# Mutations in a minibinder against a bacterial GIY-YIG domain-containing protein

The binder covered a strand of the target, a bacterial GIY-YIG domain-containing protein, together with a nearby loop close to its C-terminus. This surface mixed leucine and tyrosine side chains with charged residues and backbone groups available for hydrogen bonding.

Target sequence: MGYVYILKDENHQFYIGSTINVENRFKAHLNKQTQTTSRMRDIKLVLKQEYPNIQIARLIERRLKKMKRKDYIEKIIEDGYIKMAY

Starting sequence of the 85-residue minibinder: DESRRLRRQAYEEALAGAAGHPRRRAVVRYVYEAFNRKFGDDRSRSPEELARELRNRMSNQLLALGDDETRAAIRRRVERVLARQ

Folding the sequences together gives this model.
């Protein structure tokens, strides 16, 4: 299985990623957050979505990043689900 | 109905995971009921696809409980939906 995930920081900026293990990836992001040069502070996991495999999750990640639409990401988080077809 | 069975199974698993957490259980119940109203008769997707979507929606609404801004938005949406019934 693969996952798409979305993080939100204290400035309401979003990070979109994909992984086979969300817990491990989020822990890695938290470790980076403590670094002086980190751009994101007080990060929270605000969405996690399971897909049949990692290749599909990476496709969805790429599509979401390419759109560059903060309002669309906000709608996804409010809905609690990414509706994009694959 | 295989679709209804798989959705109920996903719901019961989510409820079990929220044992002892009244607010989490309420969110799981709300999402399950809202999902069934909107998609309960959807035949364009397999039973497995629908159950996966339900699991994702329940999980994500539970994540939102830890975010004050998102939690308020979820509460307002729940209230709006209930007001239409």

All structures and binding outcomes described here were computed, and none was tested by experiment.

In the starting design, helix 3 formed most of the interface. The binder's Arg52 made a salt bridge with target Glu50, while its Glu53, Asn56 and Arg57 lay against target Tyr81. Further along, binder Asn60 hydrogen-bonded to the target backbone at Lys48 and Gly80, and binder Leu63 met target Leu45 and Leu47. Each variant was made from the running best and compared with it.

## D67E

Predicted binding was essentially unchanged by D67E. In a binder loop, Asp67 and Glu69 had both formed salt bridges with target Lys8. Both bridges disappeared, and the longer Glu67 only grazed target Lys44, suggesting that these peripheral charge pairs contributed little. The starting design remained the running best.

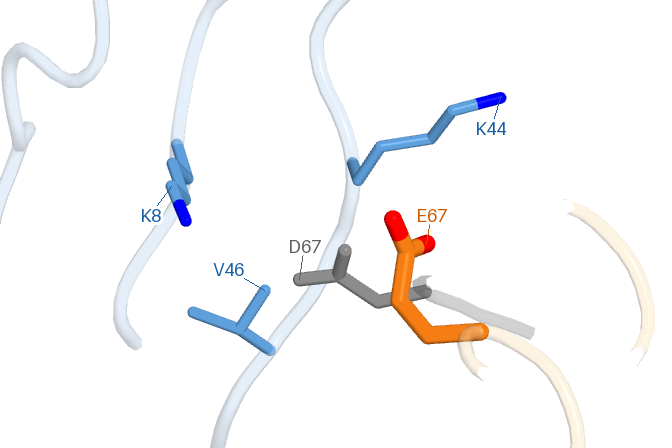
D67E, with the old side chain in gray, the new one in orange, and target Lys8, Lys44 and Val46 in blue. Each close-up shows one of several predicted models, with close polar atoms joined by dashes; some don't hold up in repeat predictions, and the text doesn't count them.

## N56S

With N56S, in helix 3, predicted affinity increased, and the variant became the running best. Asn56 had contacted target Gln49, Glu50 and Tyr81 and hydrogen-bonded to the Glu50 backbone, whereas serine kept only the Tyr81 contact in this model. Binder Arg52 also stopped resting against Glu50, but binder Gln61 gained a hydrogen bond to the backbone of target Glu78, and binder Arg77 a salt bridge to its side chain. The smaller residue may have let the helix settle differently against the strand.

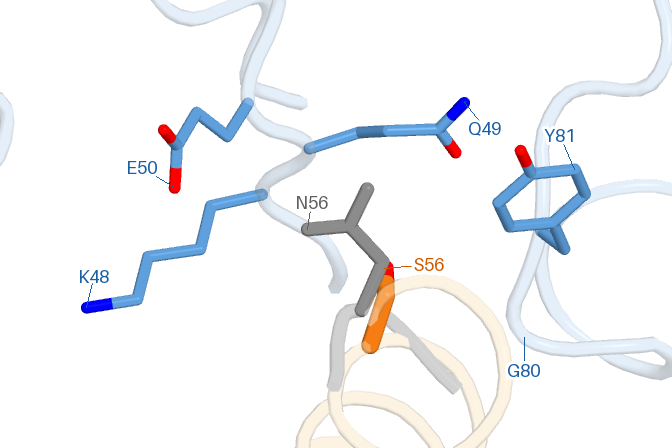
N56S beside target Gln49, Glu50 and Tyr81.

## N60W/G66W

The pair N60W/G66W greatly reduced predicted binding, and the binder could no longer be placed reliably. Binder Asn60 had fitted against target Leu47 and Gly80 while bonding to the backbone, whereas the binder's loop residue Gly66 had scarcely reached target Lys44. A bulky indole probably could not replace the amide at position 60, although neither mutation was tested alone.

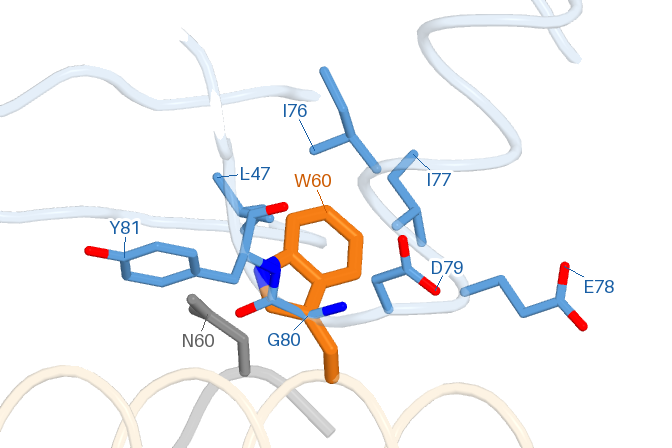
N60W, laid onto the earlier design's pose, near target Leu47, Gly80 and Tyr81.

## R8E

R8E left predicted affinity about the same and was not retained. Neither arginine nor glutamate at this helix 1 position made a persistent contact with the target, consistent with its tolerance of a charge reversal.

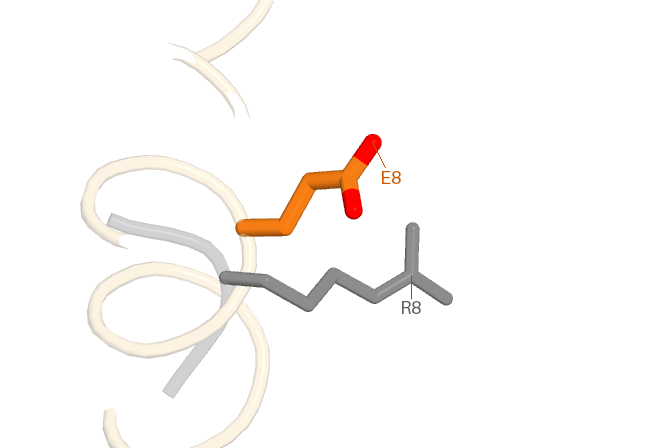
R8E, with no target residue close enough to be drawn.

## E13R

Predicted affinity was much higher with E13R, which joined N56S in the running best. Neither side chain at this helix 1 position engaged the target steadily. Elsewhere, binder Arg52 came to lie against target Glu50, Tyr51 and Pro52, binder Lys38 and Arg57 were no longer near the similarly charged target Lys83, and binder Gln61 lost its bond to target Glu78. Better packing and less repulsion could account for the gain, but the contacts did not reveal how the mutation produced them.

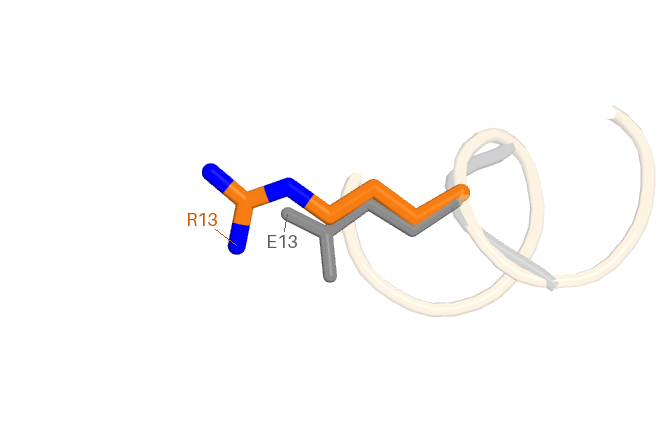
E13R, with the old binder laid onto the new pose and no target residue within drawing range.

## R52F

R52F caused a large decrease in predicted affinity. The phenylalanine in helix 3 still touched target Glu50 but lost Tyr51 and Pro52, and the binder shifted. Neighbouring interactions present by then in the running best also vanished: binder Arg55 lost a salt bridge to target Glu50, and binder Ser56 lost its contact with target Gln49 and its hydrogen bond to the Glu50 backbone. Arginine's reach and charge appeared to help hold this part of the helix in place.

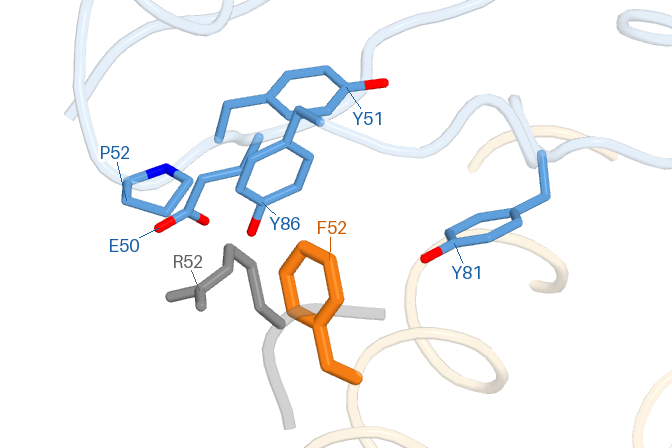
R52F beside target Glu50, Tyr51 and Pro52.

## V28I

V28I made no appreciable difference to predicted binding and was not carried forward. It slightly enlarged a hydrophobic side chain in helix 2 that had no lasting target contact before or after.

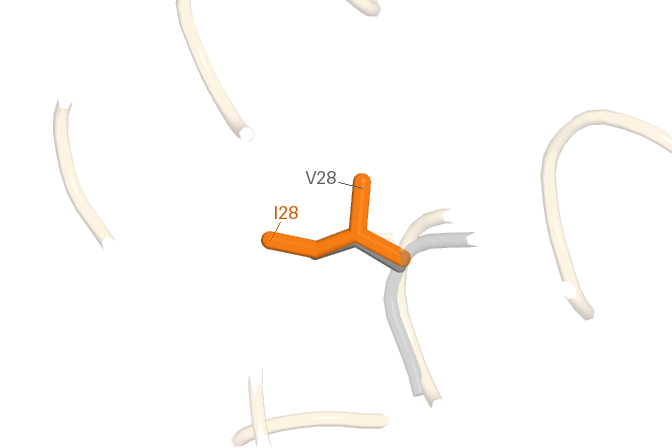
V28I, with no target residue near enough to appear.

## A73E

After A73E, predicted affinity was similar, and the running best stayed as it was. Neither residue at this helix 4 position held a contact with the target. A salt bridge appeared between binder Asp67 and target Lys44, again suggesting that charge pairs made by this loop mattered little.

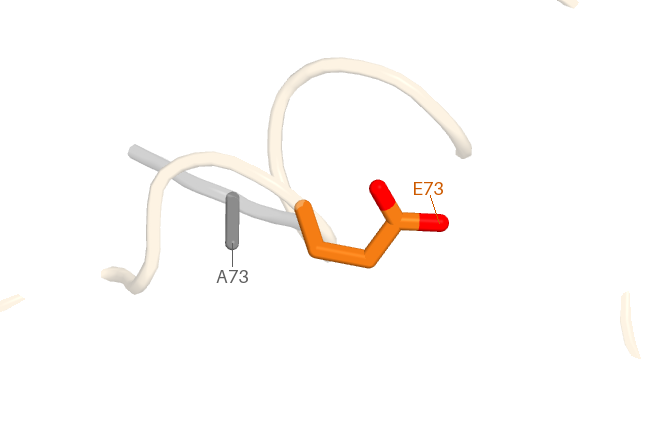
A73E, with no target residue in drawing range.

## R57D/E69A

Predicted binding was sharply reduced by R57D/E69A, and no dependable model of the complex emerged. Arg57 in binder helix 3 had leaned on target Tyr81, and binder Glu69 had paired with target Lys8. Because that pairing had been lost harmlessly with D67E, the short, acidic Asp57 near target Asp79 was the likelier cause, though the mutations were not separated.

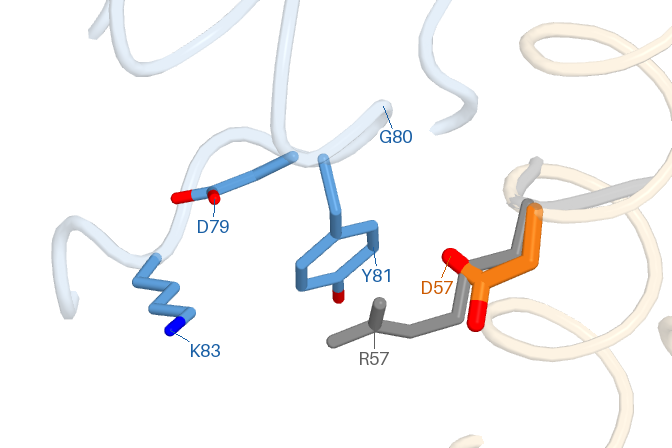
R57D, laid onto the earlier design's pose, with target Asp79, Gly80, Tyr81 and Lys83.

## R55H

R55H gave a much lower predicted affinity. Arg55 had reached from helix 3 to form a salt bridge with target Glu50, whereas histidine, shorter and mostly neutral, made no stable contact. The binder moved, and its Arg52 no longer lay against target Glu50, Tyr51 and Pro52. Together with R52F, this suggested that the two arginines supported each other's placement.

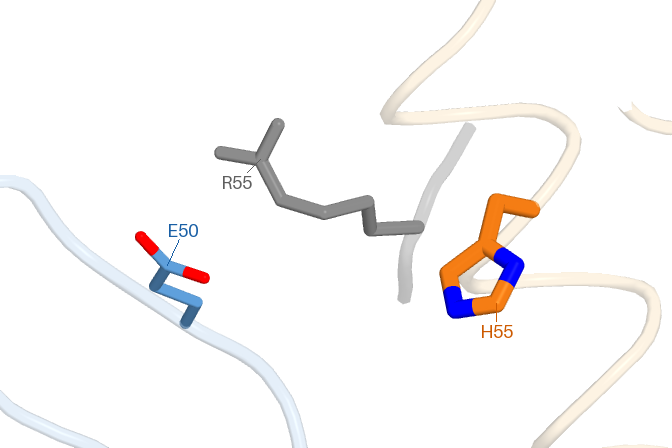
R55H and target Glu50.

## R52K

Predicted affinity decreased steeply with R52K. Lysine kept the positive charge but only brushed target Glu50 and lost Tyr51 and Pro52. As with phenylalanine, binder Arg55 and Ser56 lost their interactions with the target strand, and binder Lys38 and Arg57 again approached target Lys83. Charge alone therefore seemed insufficient, and arginine's broad, flat guanidinium group probably supplied packing that lysine could not.

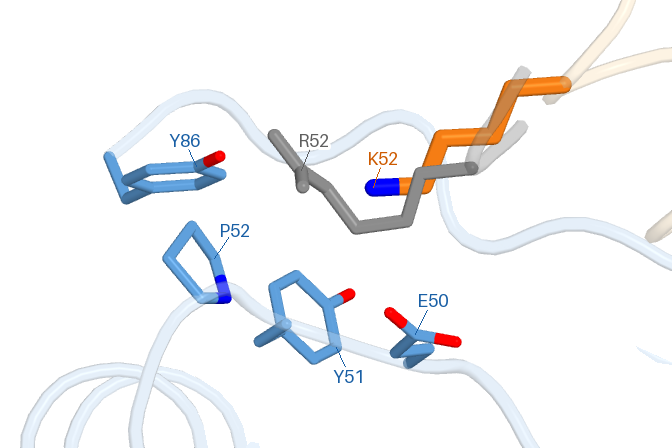
R52K near target Glu50, Tyr51 and Pro52.

## E12A/R71E

E12A/R71E greatly improved predicted binding, and both mutations entered the running best. Neither position 12 in helix 1 nor position 71 in helix 4 made a sustained target contact before or after, although binder Val81 now met target Asp79. The altered charges may have adjusted how helix 4 sat, but the contacts did not explain so large a gain, and neither mutation could be credited alone.

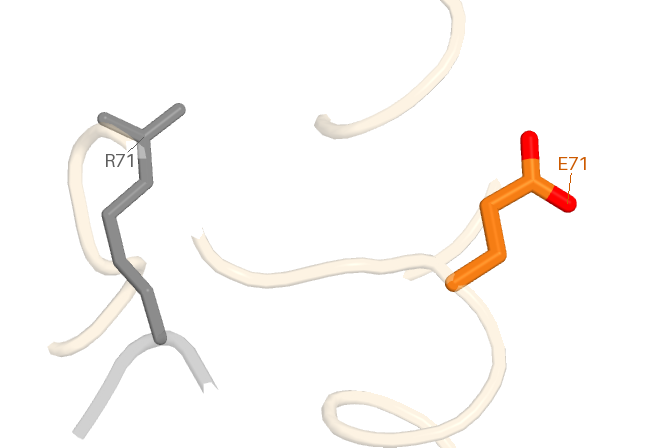
R71E, with the old binder laid onto the new pose and no target residue close enough to show.

## R57W

With R57W, predicted affinity was lower. Tryptophan preserved arginine's contact with target Tyr81 and spread onto Asp79 and Gly80. Covering more of the target thus brought no benefit, perhaps because a flexible, positive side chain suited the surroundings of the acidic Asp79 better than a rigid aromatic one.

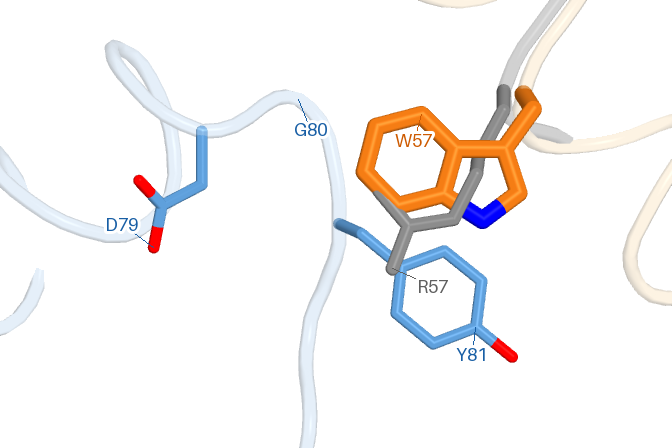
R57W against target Asp79, Gly80 and Tyr81.

## R84Q

R84Q left predicted binding effectively unchanged and was not kept. Near the end of helix 4, arginine had made glancing contact with target Lys83, and glutamine only skimmed target Asp79 and Lys83. The position seemed too marginal for its charge to matter.

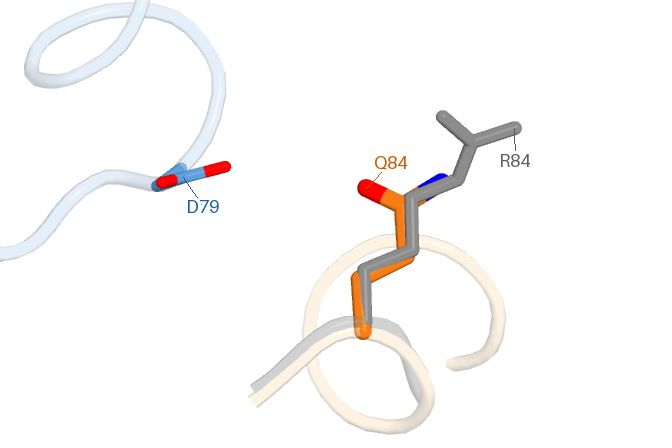
R84Q near target Asp79.

## R52Y/Q61I

A large decrease in predicted affinity followed R52Y/Q61I, both in helix 3. Binder Tyr52 touched target Glu50 and bonded to its backbone but lost Tyr51 and Pro52, while binder Ser56 lost its own bond to that backbone. Binder Ile61 gave up glutamine's faint contacts with target Asp79 and Gly80, and binder Arg57 gained a bond to the Asp79 backbone. Earlier variants pointed to the loss of Arg52 as the cause, without excluding a contribution from Q61I.

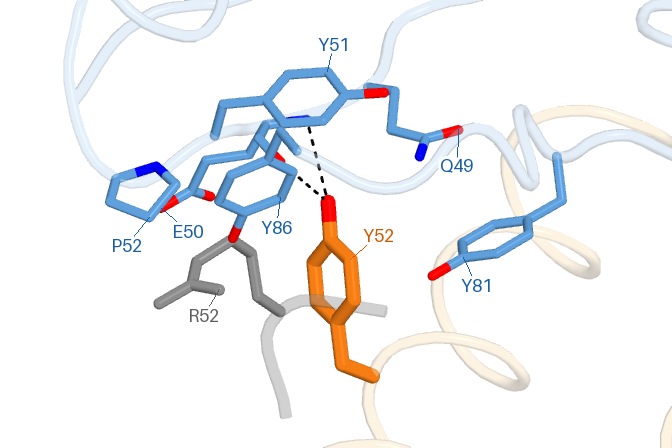
R52Y with target Gln49, Glu50, Tyr51 and Pro52.

## R52I/Q61L

R52I/Q61L strongly reduced predicted binding. The short, branched Ile52 reached only target Glu50, and Leu61 had no consistent partner. Binder Arg57 bonded to the backbone of target Asp79 but also neared the positive target Lys83, and binder Arg77 settled against target Glu78. These additions apparently could not offset the missing Arg52, although the effect of Q61L was not isolated.

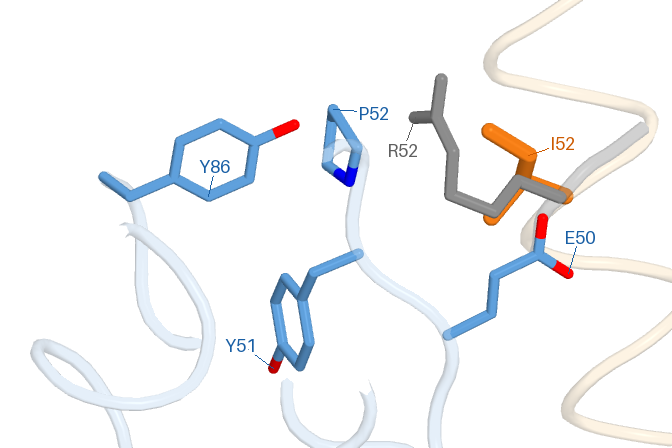
R52I beside target Glu50, Tyr51 and Pro52.

## E12A/E13R/N56S/R71E and the target's preferences

The best design overall combined N56S, E13R and E12A/R71E. Its interface was modelled with confidence, and its predicted affinity was much higher than that of the starting design.

Final sequence: DESRRLRRQAYARALAGAAGHPRRRAVVRYVYEAFNRKFGDDRSRSPEELARELRSRMSNQLLALGDDETEAAIRRRVERVLARQ

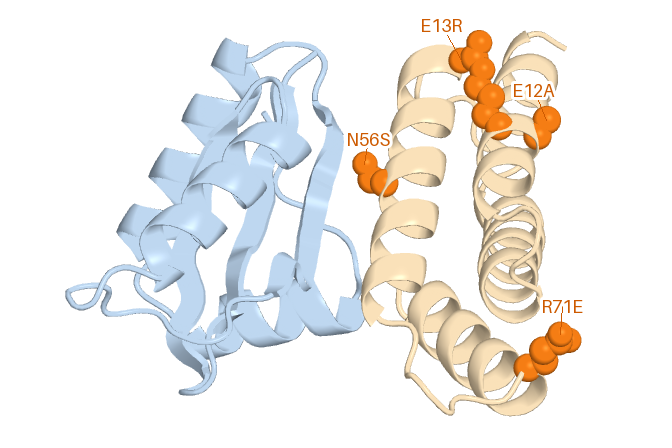
The final complex, with the target in pale blue, the binder in pale orange, and side chains that differ from the start as orange spheres.

The predictions favored a helix laid along the target strand, with arginine at binder position 52 across target Glu50, Tyr51 and Pro52, and another at position 55 paired with Glu50. Beside target Tyr81, they preferred the smaller serine to asparagine at binder position 56, and arginine to tryptophan at 57. Binder Asn60 supplied an amide for hydrogen bonds to the target backbone. The remaining contacts were never probed by mutation: binder Glu53 against target Tyr81, binder Leu63 on the target's hydrophobic Leu45, Val46 and Leu47, and binder Val81 and Gln85 against target Asp79.

Charge changes outside the interface gave the largest predicted gains, but others had no evident effect, so no general charge rule emerged, and salt bridges from the binder's peripheral loop appeared dispensable. Within the interface, the predictions favored keeping the arginines at 52, 55 and 57, avoiding even lysine at 52, and, on the weaker evidence of paired mutations, avoiding an acid at 57 or a bulky aromatic residue at 60.